# Fitting a helical minibinder to FlgC

A lone tyrosine supplies the only aromatic ring at this site on FlgC, a rod protein of the bacterial flagellar basal body. The rest of the mostly helical site mixes methionines and aliphatic side chains with polar and charged ones. The binder is a 63-residue minibinder with two helices. All structures and binding effects described here are computed predictions, with no experimental measurements behind them.

Target sequence: MDFMTAIDIGASALKAERTHLNVISMNLANAKTTRTVDGGPYRRKEVIFKETEVQSPFSKAMNSALDQEVKGVRVESVQNDRRPLKQVYEPGHPDANEEGYVSYPDINVVEEMTNMLQAMRAYEANVSTITTSKSMYSKALEIGR

Starting binder sequence: DLEELLQIEKNLKKVLRQLEAESPPENEELLRKVREKLAIVKRMIKATKKAMAEERAASGGGQ

The two are predicted to dock like this:
Amino acid sequence: MDFMTAIDIGASALKAERTHLNVISMNLANAKTTRTVDGGPYRRKEVIFKETEVQSPFSKAMNSALDQEVKGVRVESVQNDRRPLKQVYEPGHPDANEEGYVSYPDINVVEEMTNMLQAMRAYEANVSTITTSKSMYSKALEIGR
Amino acid sequence: DLEELLQIEKNLKKVLRQLEAESPPENEELLRKVREKLAIVKRMIKATKKAMAEERAASGGGQ
């Protein structure tokens, strides 16, 4: 894998991981939100990723020349999680129903923190790959003149 | 994009403020984890700003 292909793959992964981190942070910020502007409780958001070909002229030429598939990643969609809301008995809560139950998002804060750490590590690795690839590319241009 | 990282920082600051306001002793481990994640995001923002400045310098006049 050459430097330009590594940069293209890393760039697509960075964009995808930033979106993923943002969604996780929103879930954390709204873990106890029982009423949104739409009137109902916050629903956990999930990110659906998809592999895709790296979208640059160099990557396309390289795939043809090597008879290999070089793949990046992108966010296909951000959608509500299918998990049902949690019902908690809190009859004094302003959002309690007639039976005294409040609907909370089904968000486990510890799980979301773990997901955030993993996404942060992936982001940092991709930044490192891009930085290293740009440095090597710049050095190769200097030498190959 | 820098904008998404700044939004993540804002959301984590909100979580931190909510946990600090509640202040039961059971939240100490969670507070520590949120502060750690916030520190990481701040480092990511700083690195992103540096990389953007280097790209502008490398492009030779897009300033």

Each design is compared with the current lead, the best design so far, which is initially the starting binder. Labels such as Y123 denote target residues, while binder residues go by position.

## Design 1: E to V at position 4, V to Y at 15, V to Q at 34

Positions 4 and 15 lie in the first helix and 34 in the second. The starting binder has no reliable placement on FlgC, so their contacts are unknown. The design is inferior by the score. It also lacks a reliable placement, leaving the cause unclear.

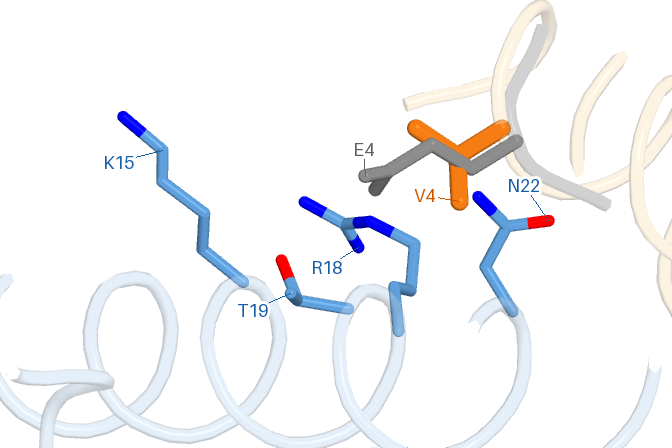
E to V at position 4 near K15, R18, T19 and N22, with the old side chain gray, the new one orange and the target blue. Here and below, any dashes link polar atoms that lie close in one sampled model; the discussion ignores those that don't recur across predictions.

## Design 2: N to I at position 11, L to I at 12, V to I at 34

These helical positions likewise have no established partners. Predicted stability is essentially unchanged, and the current lead stays. A defined pose does emerge, with position 11 against L21 and N22, 12 against M116 and M120, and 34 against M113 and L117.

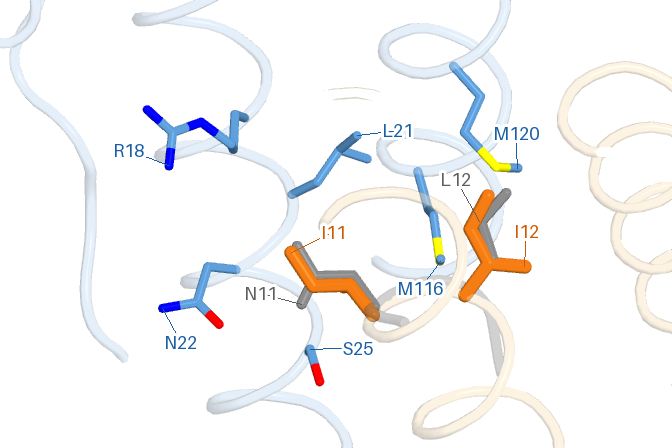
N to I at position 11 and L to I at 12 near L21, N22, M116 and M120, with the old binder overlaid on the new pose.

## Design 3: D to E at position 1, I to K at 8, R to K at 43, M to P at 44

The mutations span the amino terminus and both helices, still without known contacts. Together they are predicted to destabilize the complex, and the pose remains uncertain. Proline may disrupt the second helix.

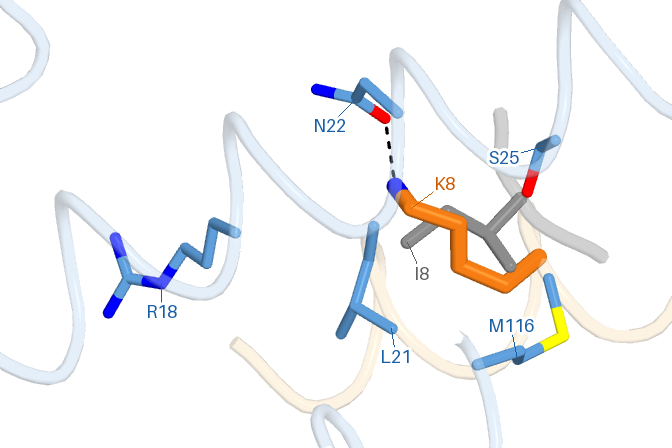
I to K at position 8 near R18, L21, N22 and M116.

## Design 4: L to R at position 30, I to V at 40, V to I at 41, M to V at 44

All are nonpolar residues of the second helix with no assigned partners. By the score, this design is inferior. No dependable pose appears that could explain why.

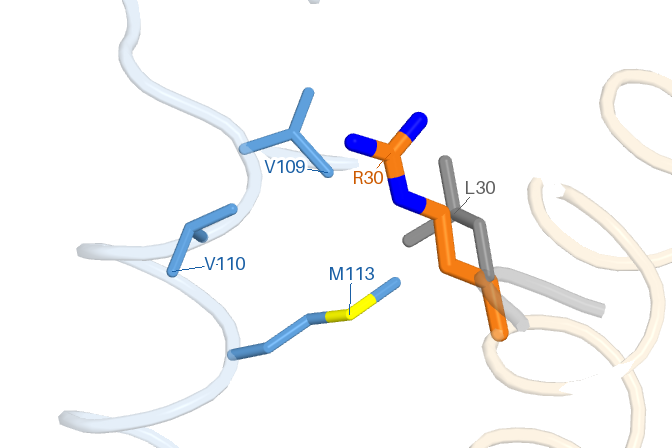
L to R at position 30 near V109, V110 and M113.

## Design 5: V to F at position 15

This first-helix valine has no defined contact. The single mutation is predicted to stabilize the complex greatly, and the design becomes the current lead. The binder now adopts a clear pose, with phenylalanine resting on L28 and V109. The ring probably anchors it by bridging nonpolar side chains from two target helices.

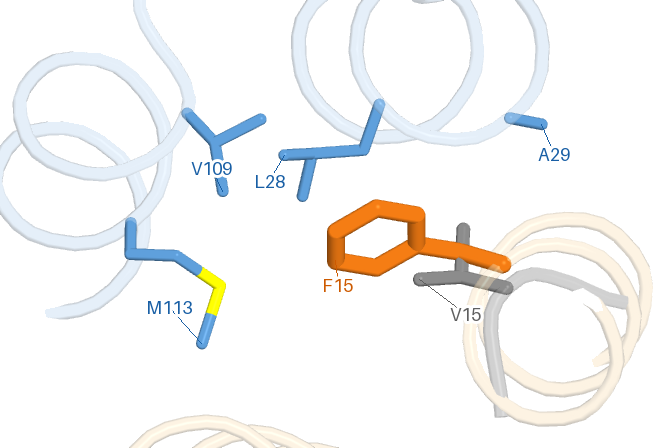
V to F at position 15 near L28, A29, V109 and M113.

## Design 6: F to V at position 15, P to S at 24, K to M at 33, K to W at 37

Phenylalanine touches L28 and V109, and the loop proline has no lasting contact. In the second helix, lysine 33 grazes M113 while lysine 37 lies across M113, M116, L117 and M120. The design is inferior by the score. Tryptophan keeps its predecessor's partners, but valine touches L28 and A29, and position 30 leaves V109. Losing hold of V109 may outweigh new contacts with A29 and E124.

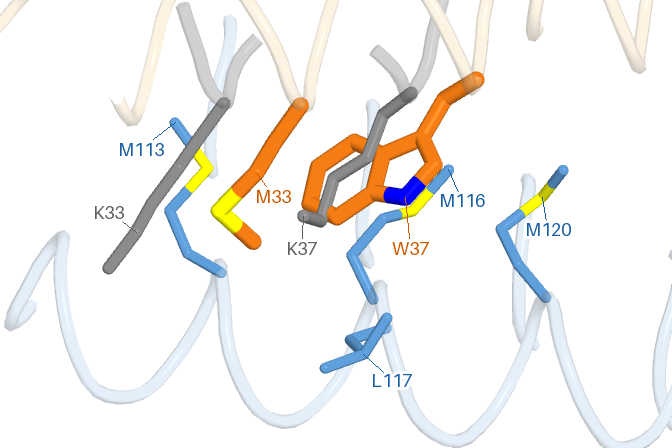
K to W at position 37 and K to M at 33 near M113, M116, L117 and M120.

## Design 7: E to K at position 4, E to L at 22, K to V at 37

The glutamate at position 4 forms a salt bridge with R18 and a hydrogen bond to T19. The loop glutamate at 22 pairs with K32, and lysine 37 covers the methionine patch. Strong destabilization of the complex is predicted, and the pose becomes unreliable. Removing both acidic partners while placing a positive charge near R18 is a plausible cause.

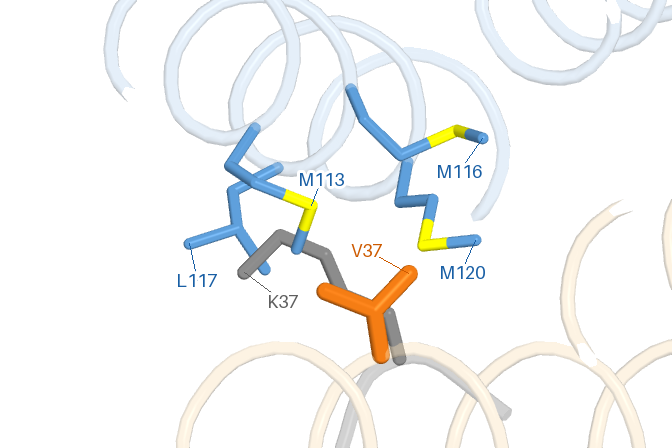
K to V at position 37 near M113, M116, L117 and M120.

## Design 8: K to R at position 14, E to Q at 22, L to A at 30

The first-helix lysine touches A29, the glutamate pairs with K32, and the leucine meets V109. These mutations are predicted to destabilize the complex. Arginine adds a hydrogen bond to N30, but glutamine only brushes K32 and alanine only brushes M113. The lost charge pair and nonpolar contact probably cost more than that bond returns.

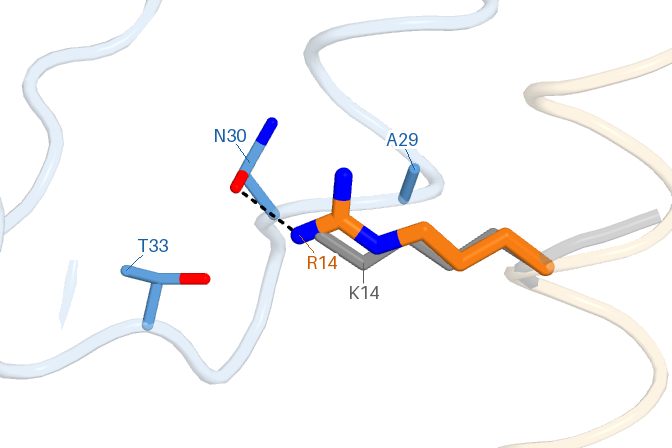
K to R at position 14 near A29, N30 and T33.

## Design 9: K to M at position 14, F to L at 15, L to V at 30

Between them, the old residues cover L28, A29 and V109. The result is far inferior by the score, and no trustworthy pose survives. Smaller side chains at 15 and 30 may leave the surface around V109 poorly filled.

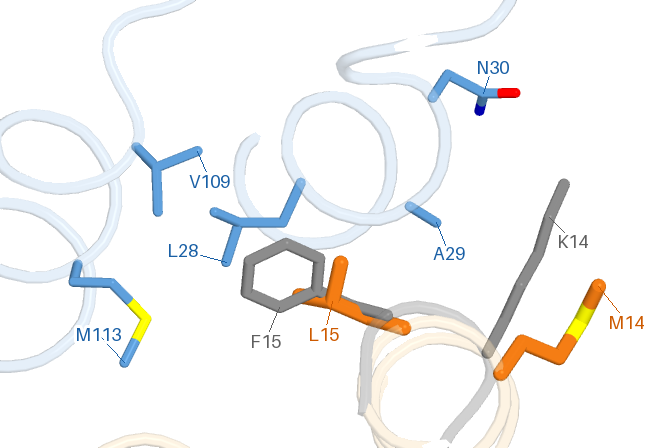
F to L at position 15 and K to M at 14 near L28, A29 and V109, with the variant overlaid on the earlier pose.

## Design 10: K to R at position 14, L to F at 30, K to A at 37, I to W at 40

Position 14 touches A29, 30 touches V109, 37 spans the methionine patch, and 40, further along the second helix, meets M120. The combination is predicted to stabilize the complex and becomes the current lead.

Arginine stays on A29, and phenylalanine covers V109, V110 and M113. Alanine retains only M120, which position 44 releases. Tryptophan reaches L21, M120, Y123 and E124, and hydrogen-bonds to E124. Broader aromatic coverage is the likely benefit, though no mutation is tested alone.

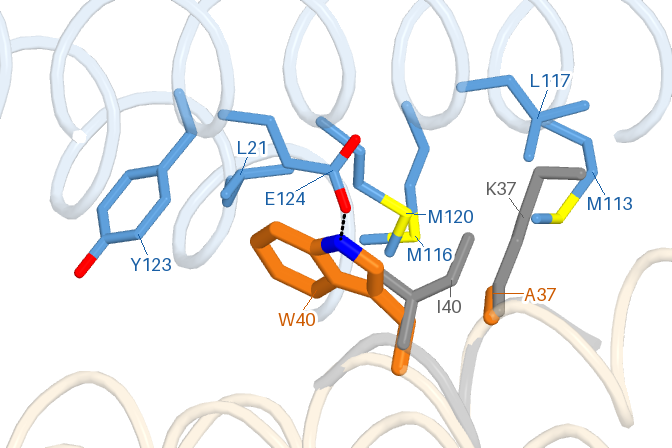
K to A at position 37 and I to W at 40 near L21, M120, Y123 and E124.

## Design 11: E to Q at position 4, I to Y at 8, V to S at 34

Glutamate engages R18 and T19, isoleucine sits on L21 and N22, and valine skims M113. The complex is predicted to be much less stable. Glutamine keeps hydrogen bonds but loses the salt bridge, while tyrosine meets L21, S25 and M116. The larger ring may shift the binder, since position 11 leaves A29 and position 30 leaves M113, although other contacts form.

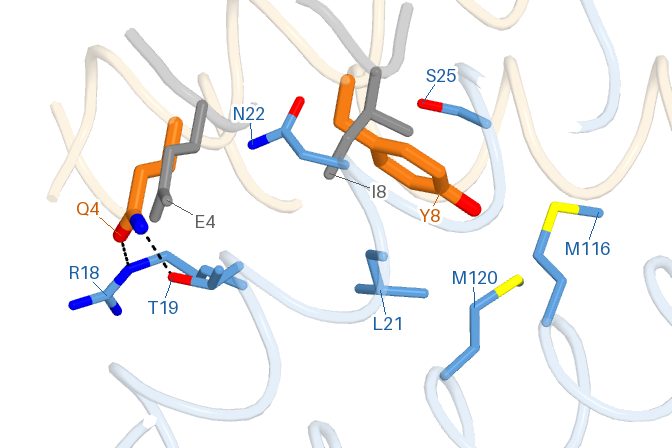
I to Y at position 8 and E to Q at 4 near R18, T19, L21 and N22.

## Design 12: E to D at position 4, N to T at 11, L to R at 12

Along the first helix, glutamate engages R18 and T19, and leucine touches M116. Asparagine hydrogen-bonds to S25 and rests against M26 and A29. The score rates this design far inferior, and its placement is uncertain. Aspartate and threonine may lack the necessary reach, and arginine brings charge to a nonpolar contact.

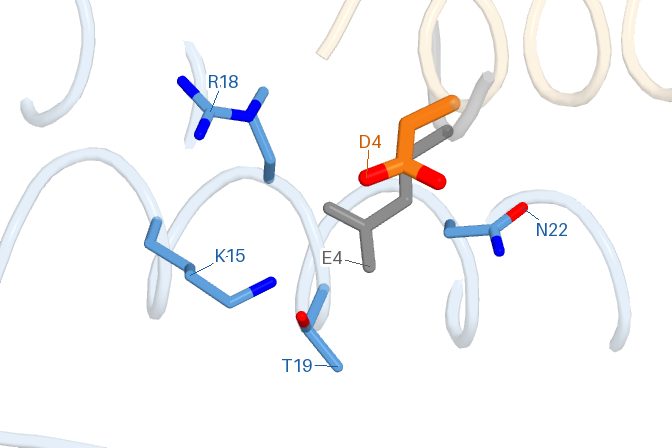
E to D at position 4 near R18, T19 and N22, with the variant overlaid on the earlier pose.

## Design 13: D to S at position 1, L to E at 5, A to K at 39

The terminal aspartate grazes R18, the first-helix leucine lies against it, and the second-helix alanine has no persistent contact. Superior by the score, this design becomes the current lead. These positions keep the same contacts, so the gain has no clear structural explanation. Glutamate may suit the positive charge of R18, but no salt bridge is seen, and position 4 no longer forms its own.

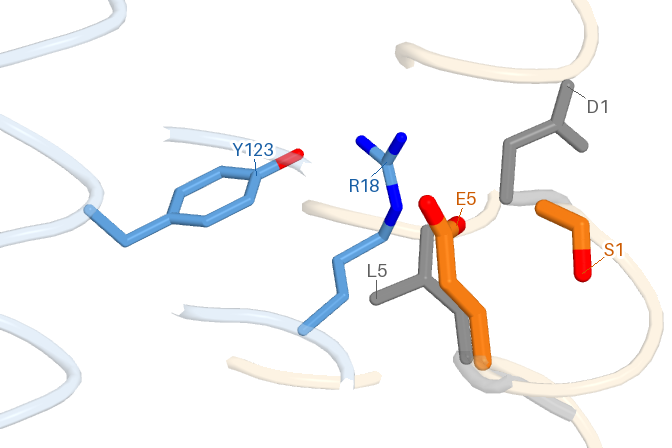
L to E at position 5 and D to S at 1 near R18 and Y123.

## Design 14: E to N at position 4, L to F at 12, F to Y at 15

Glutamate hydrogen-bonds to T19, leucine meets M116, and phenylalanine rests on L28 and V109. The mutations are predicted to destabilize the complex. Asparagine loses the T19 bond, and tyrosine keeps the old ring's partners. The new phenylalanine spreads over S25, L28, M113 and M116, while position 37 leaves M120. Crowding, the lost bond or a hydroxyl in nonpolar surroundings could each contribute.

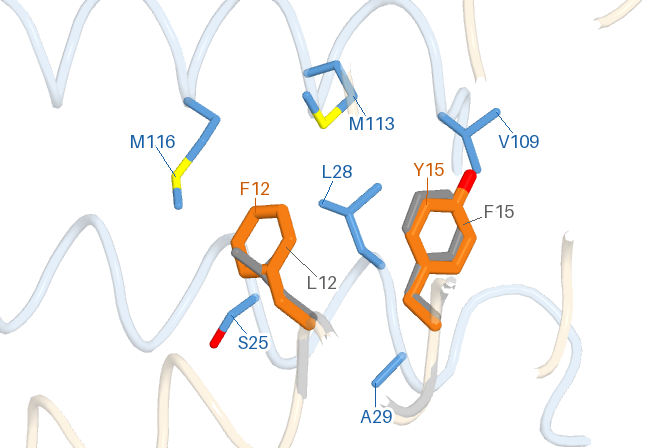
L to F at position 12 and F to Y at 15 near L28, V109, M113 and M116.

## Design 15: E to I at position 4, N to Y at 11, E to A at 22

The old side chains make polar links to T19, S25 and K32, respectively. A large predicted destabilization follows, with no reliable pose. Giving up these links together probably removes much of what orients the first helix.

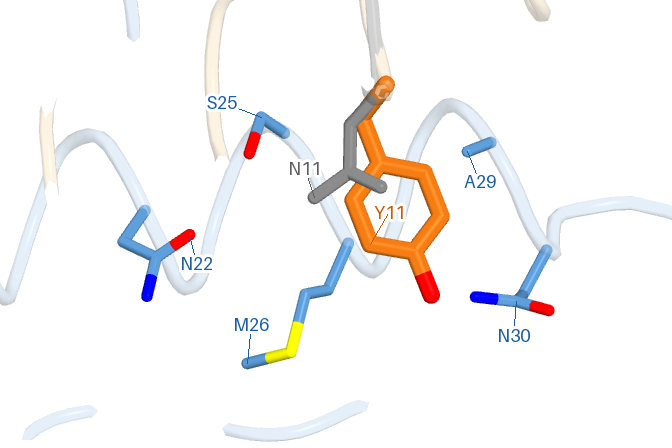
N to Y at position 11 near S25, M26 and A29, with the variant overlaid on the earlier pose.

## Design 16: S to T at position 1, L to T at 12, V to A at 34

Serine brushes R18, leucine touches M116, and valine now sits against M113. By the score, the design is far inferior. Position 15 gains M113, but 12 and 34 make only glancing contacts, suggesting that the smaller side chains leave gaps over the methionines.

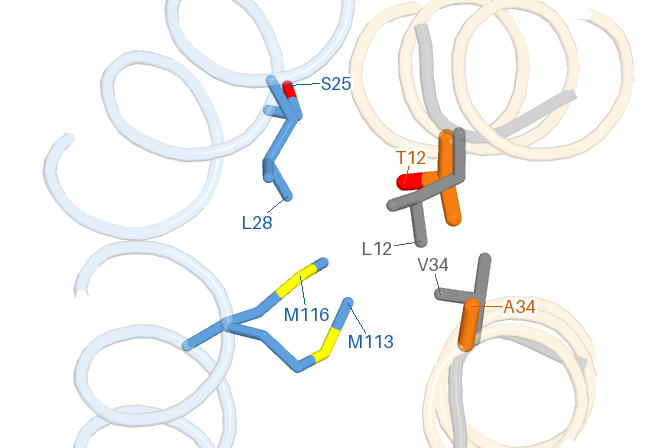
L to T at position 12 and V to A at 34 near S25, L28, M113 and M116.

## The final binder

Design 13, which carries forward the mutations of designs 5 and 10, is the best overall. It is far superior to the starting binder by the score, and its interface is predicted with confidence.

Final binder sequence: SLEEELQIEKNLKRFLRQLEAESPPENEEFLRKVREALKWVKRMIKATKKAMAEERAASGGGQ

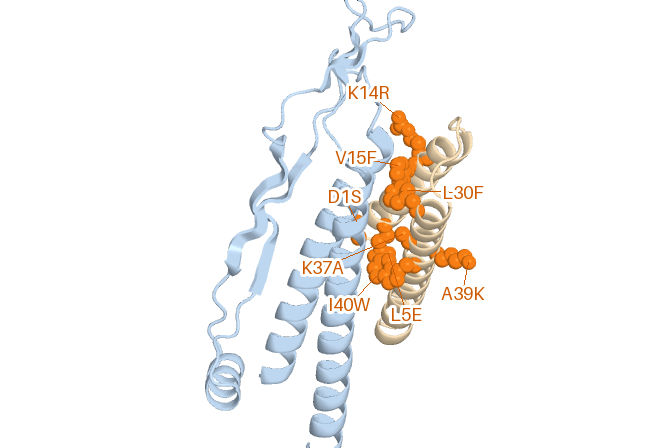
The final complex, with the target pale blue, the binder pale orange and side chains that differ from the start as orange spheres.

## What FlgC wants from a binder

The predictions favor aromatic anchors on the nonpolar surface. Phenylalanine at position 15, against L28 and V109, has the firmest support because it is tested alone. Phenylalanine at 30 and tryptophan at 40 are supported as part of a combination, with the tryptophan reaching Y123 and bonding to E124. Between the rings, aliphatic side chains suit L21 and the methionines: isoleucine at 8, leucine at 12, valine at 34 and alanine at 37.

At the polar edge, the predictions favor glutamate at position 4 for T19, asparagine at 11 for S25 and glutamate at 22 for K32. Glutamate at 5 lies against R18, while arginine at 14 and glutamine at 18 meet A29.

They disfavor replacing the glutamates at 4 and 22, shrinking 15, 30 or 34, and putting polar or aromatic residues at 8 or 12. These cautions rest on combined mutations, so each is provisional.